User: The target is the bacterial RNA polymerase sigma factor SigV: MIMNVYLVYQKYNKDFVSFAKSITYNEDRAVDLVQDTYVAALEREEIFANMNEYQIKGWFFTTIKNKNIDNIRKQAKLTYLENDEIFEGYGDFEESAVIRILLEKLPPNNRRVLLLKYKMSLNSSEIGKILGISPSTVRSRLSASLKILKNRLWEE

The starting nanobody, numbered sequentially along its chain, is: QVQLVESGGGSVQAGGSLRLSCAASGNTSSLKAMGWFRQGPGKEREGVASILRAIGMTYYTDSVKGRFTISQDNAKNTIYLQMNSLKPEDTAMYFCAGIERYVRRYLNAEKYDYWGRGTQVTVSS

The predicted pose of the binder on its target:
């Protein structure tokens, strides 16, 4: 039987959602990520013509993971390129004027690492892959960023 | 172009059921999703339920989950809305809508290009 996106949805959707939850740590974002992956599959169904069921399943898991990384990269890039004073896509951090002011005092590279770690729940290896830096550099920037924020908060 | 025609509206007592139908005609192969929207007296139009036609994935607004079921018959180019346990709050003009592209949010009326004229649903106490 030729596997198509309809049959993949019927058979594996729960597995895809569960995986997406494990990498986003957020149910709403996990659902969106899986939805984006189905859209990608529906737009290019011909790529599955020579794939067996397990290759298609693997394609979905890989695509879910890659789209998550791309989304995080786009948010970091957008913040850097458009306006340092606007933190679009940074949720509750951007709703507090005090937190926004404190984050603006960080060097841009340190701010980006902090936001990826604590808003997006990424580990140092994942952040390094997104930013093109080593995991040890990520950890150093995180440590430096937290020191700067701690000192600023206690100066009052 | 695509034309959408709703039917099945009417009056019913609270707790009752109705089944809406929306038949699509014209270039229906271009439709990626279809959905039901409603507008009550003095309210903005809101998404109720939608379906991604290729795979049958469904979306519901919270207030109708467990009570309403969207379904499709692609051979007839028709979607249905089975409305159970109706409440007076469900009183509204119900519209069928269609979209020719894939989007992230299928309950957002701003994304839809084709609209039916609507069918009235009235739920009395």
């Amino acid at each position: 039987m030729i596997m198509n996106v309809y049959l993949v949805y019927q058979k594996y959707n729960k597995d895809f959602v569960s995986f997406a939850k494990s990498i986003t740590y957020n149910e709403d974002r996990a659902v969106d990520l899986v939805q984006d992956t189905y859209v990608a599959a529906l737009e290019r169904e011909e790529i599955f013509a020579n794939m067996n069921e397990y290759q298609i399943k693997g394609w979905f898991f890989t695509t879910i993971k890659n789209k998550n990384i791309d989304n995080i990269r786009k948010q970091a890039k957008l913040t850097y390129l458009e306006n340092d004073e606007i933190f679009e896509g940074y949720g509750d951090f951007e709703e507090s004027a005090v937190i926004r002011i404190l984050l603006e005092k960080l060097p841009p590279n340190n701010r980006r690492v902090l936001l990826l770690k604590y808003k997006m729940s990424l580990n140092s290896s994942e952040i390094g892959k997104i930013l093109g830096i080593s995991p040890s550099t990520v950890r150093s920037r995180l440590s430096a960023s937290l020191k700067i924020l701690k000192n600023r908060l206690w100066e009052e | 172009q695509v034309q959408l025609v709703e039917s099945g509206g009417g009056s019913v007592q609270a707790g009752g059921s109705l089944r809406l139908s929306c038949a699509a005609s014209g270039n229906t192969s271009s439709l990626k999703a279809m959905g039901w929207f409603r507008q009550g007296p003095g309210k903005e139009r809101e998404g109720v339920a939608s379906i991604l036609r290729a795979i049958g994935m469904t979306y519901y607004t919270d207030s109708v989950k467990g009570r309403f079921t969207i379904s499709q018959d692609n051979a007839k180019n028709t979607i249905y809305l089975q409305m159970n346990s109706l409440k007076p709050e469900d009183t509204a003009m119900y519209f069928c809508a269609g979209i020719e592209r894939y989007v992230r949010r299928y309950l957002n009326a701003e994304k839809y290009d084709y609209w039916g004229r609507g069918t009235q649903v009235t739920v009395s106490s």

Model: Every structure and binding effect discussed here is computed rather than measured.

User: Does M57->F make this nanobody a better binder?

Model: M57, in CDR2, has no assignable contacts because the starting design cannot be placed reliably. The mutant is predicted to bind worse. Its placement is also uncertain, so contacts offer no explanation.

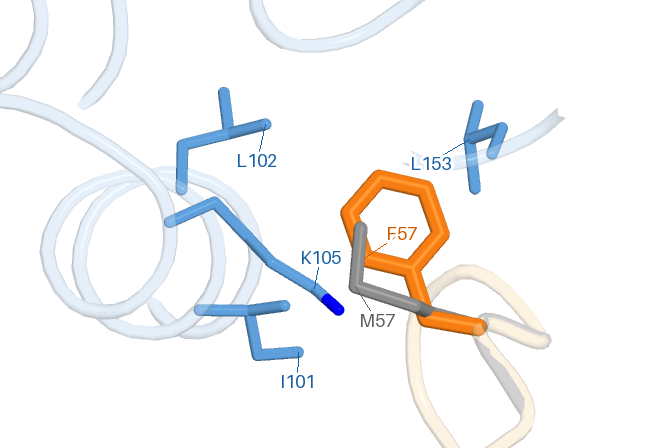
M57->F is overlaid near target I101, L102, K105 and L153, with the old side chain gray, the new one orange and target residues blue. In every panel, a dashed line is a polar contact in that particular model; only those that persist from model to model count as bonds in the text.

User: Assess whether I55->D, also in CDR2, damages binding.

Model: I55 likewise has no dependable contacts yet. Predicted binding suffers, and with no settled pose for the mutant, the cause is unclear.

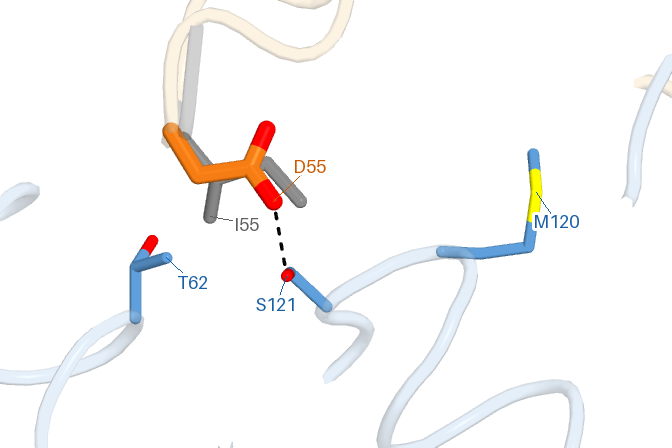
I55->D is overlaid near target T62, M120 and S121.

User: Could V103->T with Y106->F, both in CDR3, give a tighter hold?

Model: Neither old residue has known partners. The predicted hold is far tighter, and this mutant becomes the parent sequence. A credible pose emerges, with binder F106 resting against target V39 and binder T103 grazing it. Dropping the tyrosine hydroxyl may suit that nonpolar spot, but neither edit can be credited alone.

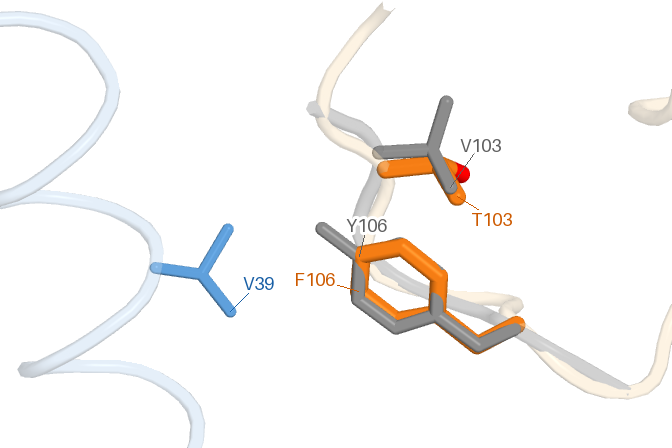
V103->T and Y106->F are overlaid beside target V39.

User: Do I55->L and R104->K render the binder less effective?

Model: Binder I55 lies against target V5, Y6, Y9 and Y38, while binder R104 forms a salt bridge with target D36, near the target's like-charged K67. The mutant is predicted to be less effective. Leucine adds target L42, and lysine keeps both neighbors but loses the bridge. That loss may matter, though the edits are not separated.

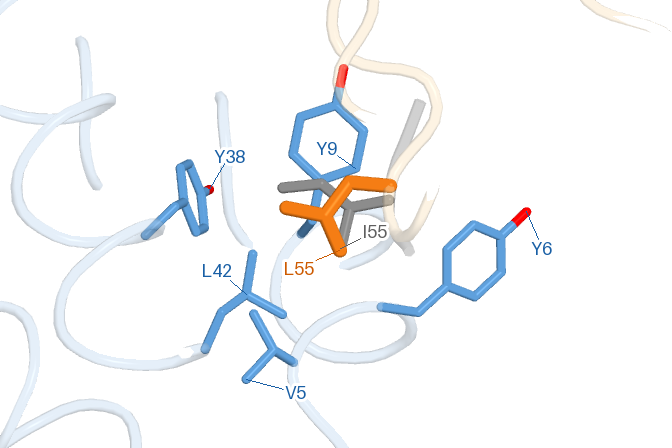
I55->L is shown among target V5, Y6, Y9, Y38 and L42.

User: Does I55->W, in that same cluster of target valine and tyrosines, make a better binder?

Model: No, a far worse one is predicted, with no reliable pose. Tryptophan is probably too bulky for the space isoleucine fills.

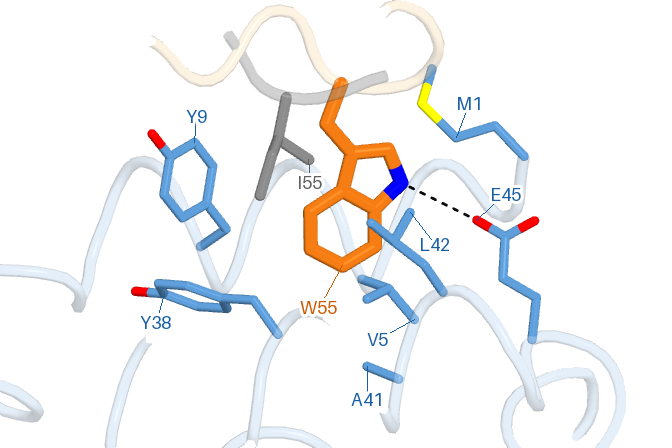
I55->W is shown with target residues including V5, Y9, Y38 and L42.

User: Assess whether Y102->L, in CDR3, damages binding.

Model: Binder Y102 leans on target L42 and E43. Modelled binding suffers with the edit. Leucine keeps both contacts and adds target V39, so tyrosine's ring or polar tip may matter more than extra nonpolar contact.

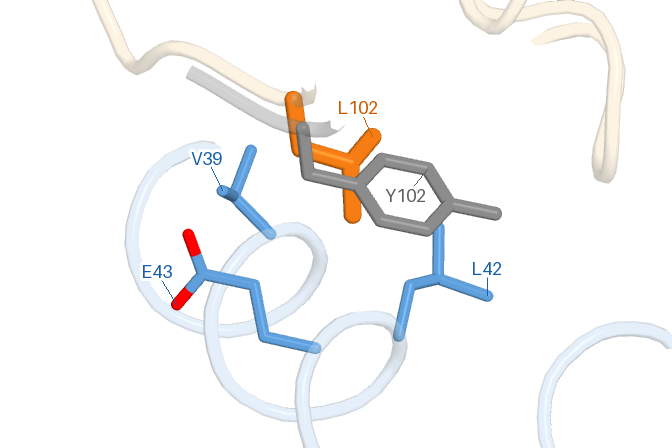
Y102->L appears beside target V39, L42 and E43.

User: Could A54->L give the binder a tighter hold?

Model: A54, in CDR2, only brushes target Y6 and L42. The predicted hold is far looser. The mutant has no dependable pose, suggesting there is little room here for a larger side chain.

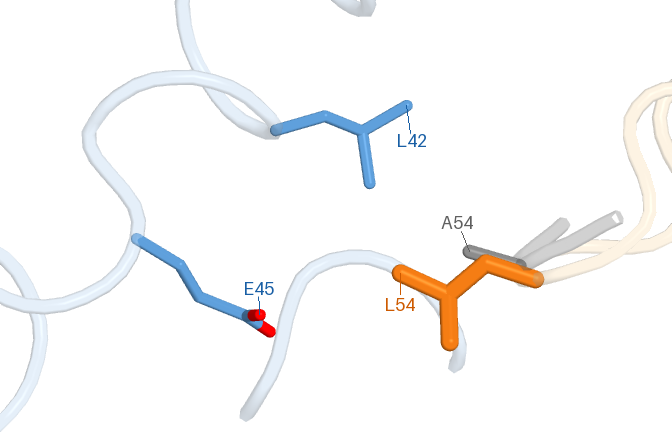
A54->L appears with target L42 and E45.

User: Does L52->W render the binder less effective?

Model: L52, in CDR2, sits against target L42. The mutant is computed to be less effective. Tryptophan also reaches target Y38 and V39, and binder R104 gains a salt bridge to target D32, but binder Y102 loses target E43. The large ring may displace CDR3.

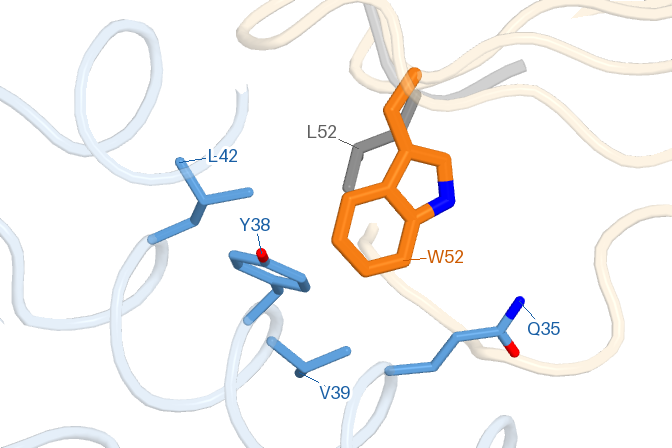
L52->W is shown with target Q35, Y38, V39 and L42.

User: Does Y102->F, changing the ring that meets target L42 and E43, make a better binder?

Model: No, the prediction is a worse one. Like leucine, phenylalanine keeps those contacts and adds target V39. Only the hydroxyl is removed, so that polar group probably suits the surface by the target's charged E43.

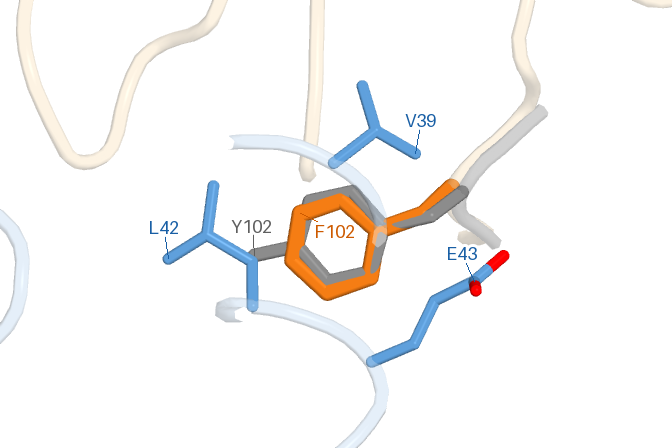
Y102->F is drawn beside target V39, L42 and E43.

User: Assess whether K111->E damages binding.

Model: K111, in CDR3, has no consistent contact with the target. Predicted binding improves, and the edit joins the parent sequence. Glutamate makes no lasting contact either, so contacts do not explain the gain. The charge reversal might act on loop shape or overall electrostatics.

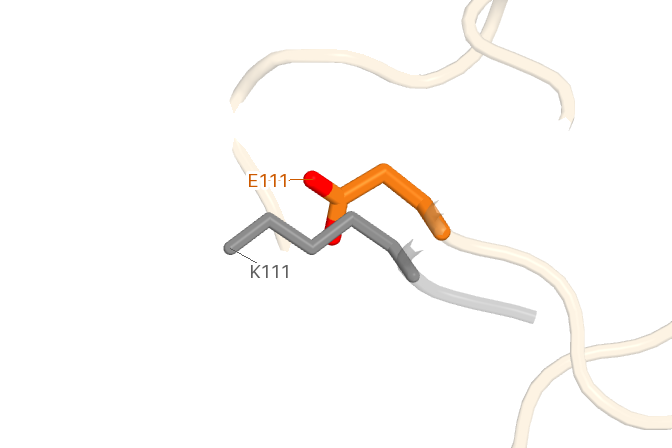
K111->E is shown with no target residue close enough to draw.

User: Could restoring the original residues, with T103->V and F106->Y, tighten the hold?

Model: Binder T103 skims target V39, and binder F106 presses against it. The modelled hold becomes far looser. Valine grazes target Q35 and V39, while tyrosine only grazes Q35. Binder A54 and I55 lose target L42, and binder M57 loses target Q35. This apparently outweighs a new hydrogen bond from binder Y59 to target Q35 and a salt bridge from binder R104 to target D32.

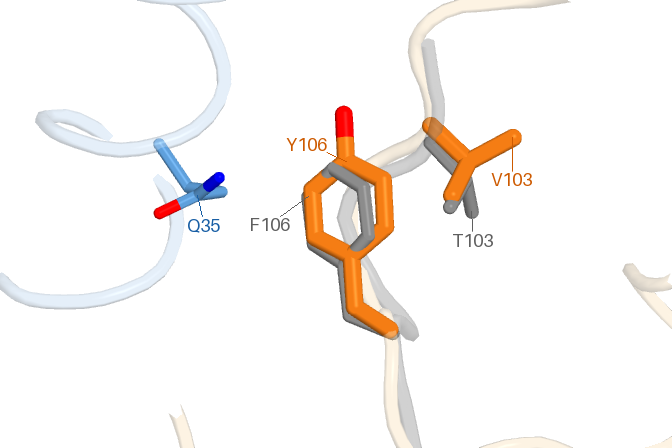
T103->V and F106->Y are overlaid near target Q35.

User: Does L52->V, shortening the side chain against target L42, render the binder less effective?

Model: No, it is predicted to be more effective, and the edit enters the parent sequence. Valine only brushes target L42, and binder T58 gains a backbone hydrogen bond to target Q35. Binder A54 loses its packing against target L42, and binder R104 its bridge to target D36. Given the tryptophan result, less bulk may let CDR2 settle better.

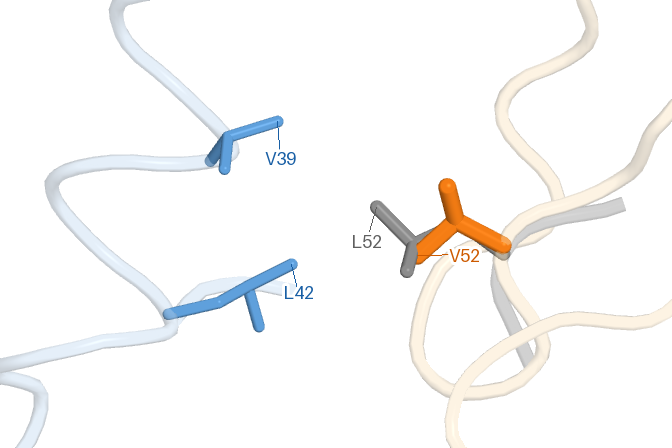
L52->V appears beside target V39 and L42.

User: Do Y102->P and R104->Y make a better binder?

Model: Binder Y102 meets target L42 and E43. Binder R104 now lies along target D36 and V39, forming a salt bridge with target E43 and remaining near target K67. A far worse binder is predicted, with no trustworthy pose. Proline may distort the loop and tyrosine cannot form the bridge, but their separate effects are unknown.

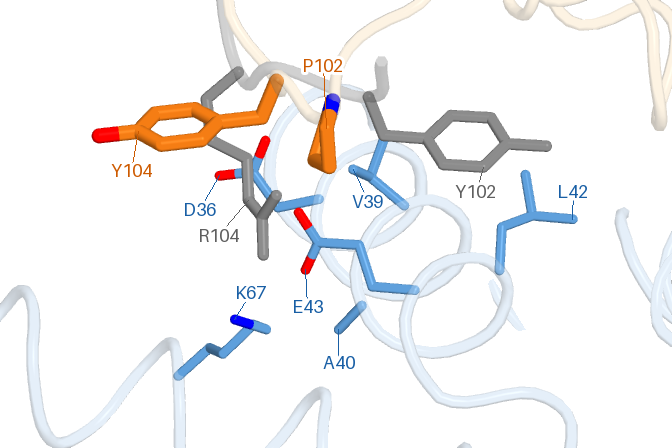
Y102->P and R104->Y are overlaid near target D36, V39, L42, E43 and K67.

User: Assess whether F106->L, replacing the ring against target V39, damages binding.

Model: It does; predicted binding suffers greatly. Leucine makes no stable target contact, and binder R104 loses its bridge to target E43. This single edit suggests that phenylalanine supplies needed reach and helps position the nearby arginine.

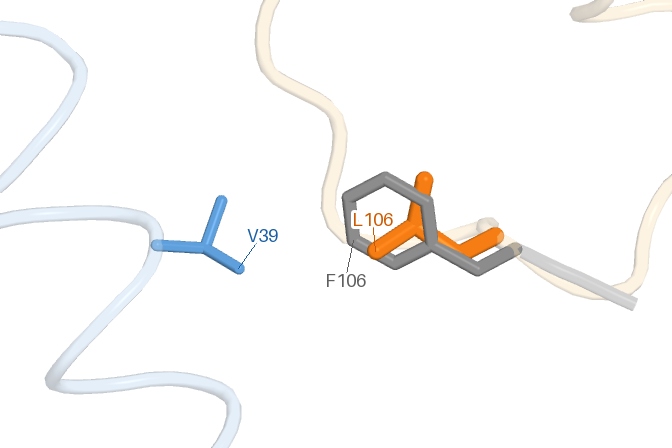
F106->L is shown beside target V39.

User: Could G56->P give a tighter hold?

Model: G56, in CDR2, makes only glancing contact with target Y9. The hold is expected to loosen. Proline sits more fully against that tyrosine, but binder M57 loses it, and binder R104 loses target D36. The loop may need glycine's flexibility.

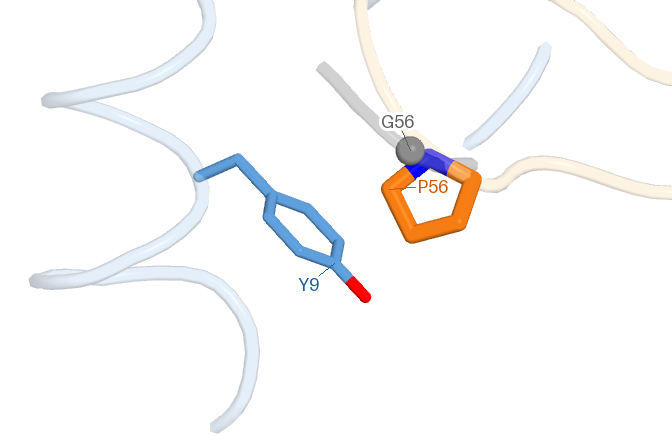
G56->P is drawn next to target Y9.

User: Does Y102->V, at the contact with target L42 and E43, render the binder less effective?

Model: Yes, far less effective in the prediction, and the pose becomes uncertain. Short, branched valine probably preserves even less of tyrosine's reach than leucine or phenylalanine does.

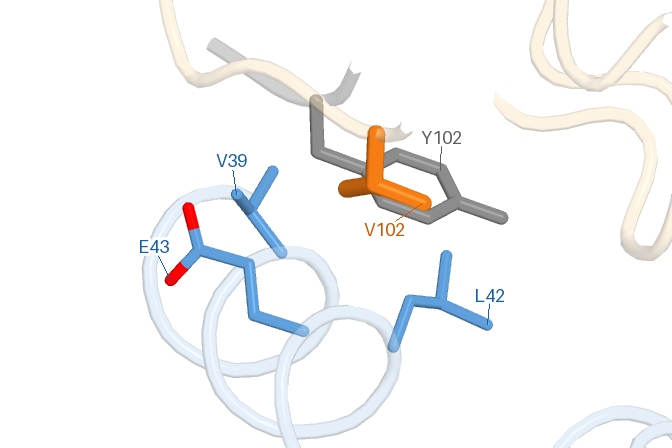
Y102->V appears with target V39, L42 and E43.

User: Does M57->R make a better binder?

Model: Binder M57 now nestles among target Y9, Q35 and Y38. The mutant is predicted to be far worse and cannot be placed reliably. Burying a charge in this uncharged patch is probably costly.

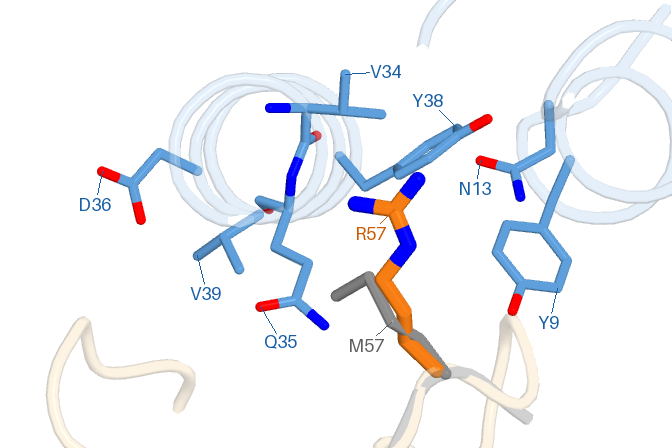
M57->R is overlaid near target residues including Y9, Q35 and Y38.

User: Assess whether G56->K with Y102->R damages binding.

Model: Binder G56 skims target Y9, and binder Y102 rests on target L42 and E43. Computed binding suffers greatly, and no clear pose remains. Two long, positive side chains may disturb both loops, though either edit could be responsible.

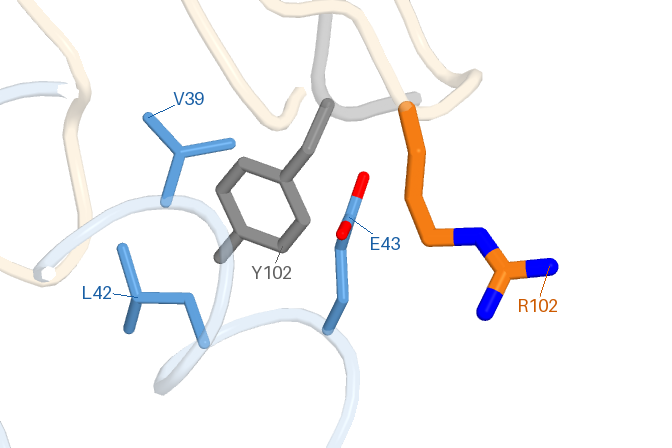
Y102->R is overlaid near target V39, L42 and E43.

User: Which design is best overall, and what does this target want?

Model: The best carries L52->V, V103->T, Y106->F and K111->E: QVQLVESGGGSVQAGGSLRLSCAASGNTSSLKAMGWFRQGPGKEREGVASIVRAIGMTYYTDSVKGRFTISQDNAKNTIYLQMNSLKPEDTAMYFCAGIERYTRRFLNAEEYDYWGRGTQVTVSS

It is predicted to bind far better than the start, with moderate confidence in its interface.

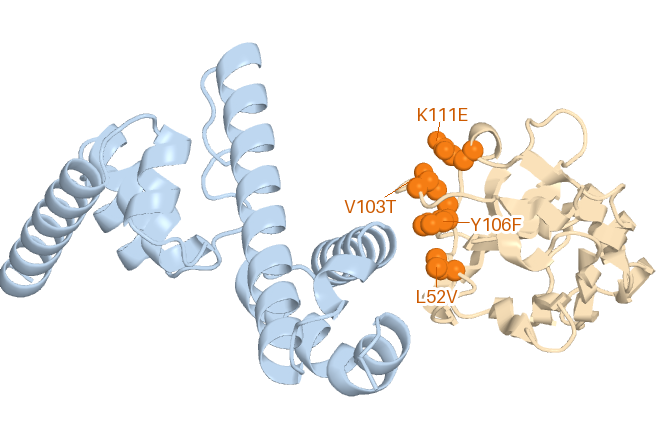
The final complex shows the target in pale blue and the binder in pale orange, with side chains that differ from the start as orange spheres.

The predictions favor mostly nonpolar packing against the target's helices. In CDR2, that means isoleucine at 55 against target V5, Y6, Y9, Y38 and L42, and methionine at 57 against target Y9, Q35 and Y38. Binder Y59 and the backbone of binder T58 also engage target Q35, while the binder's V52, A54 and G56 stay small.

In CDR3, they favor tyrosine at 102 against target L42 and E43, and phenylalanine at 106 against target V39. Binder R104 supplies a salt bridge to target E43, although neither its contribution nor that of binder T103 is isolated. Glutamate is preferred to lysine at binder position 111, without steady contact.

The predictions argue against bulk at binder positions 52, 54 and 55, proline at 56, arginine at 57, and giving up the hydroxyl at 102 or the ring at 106.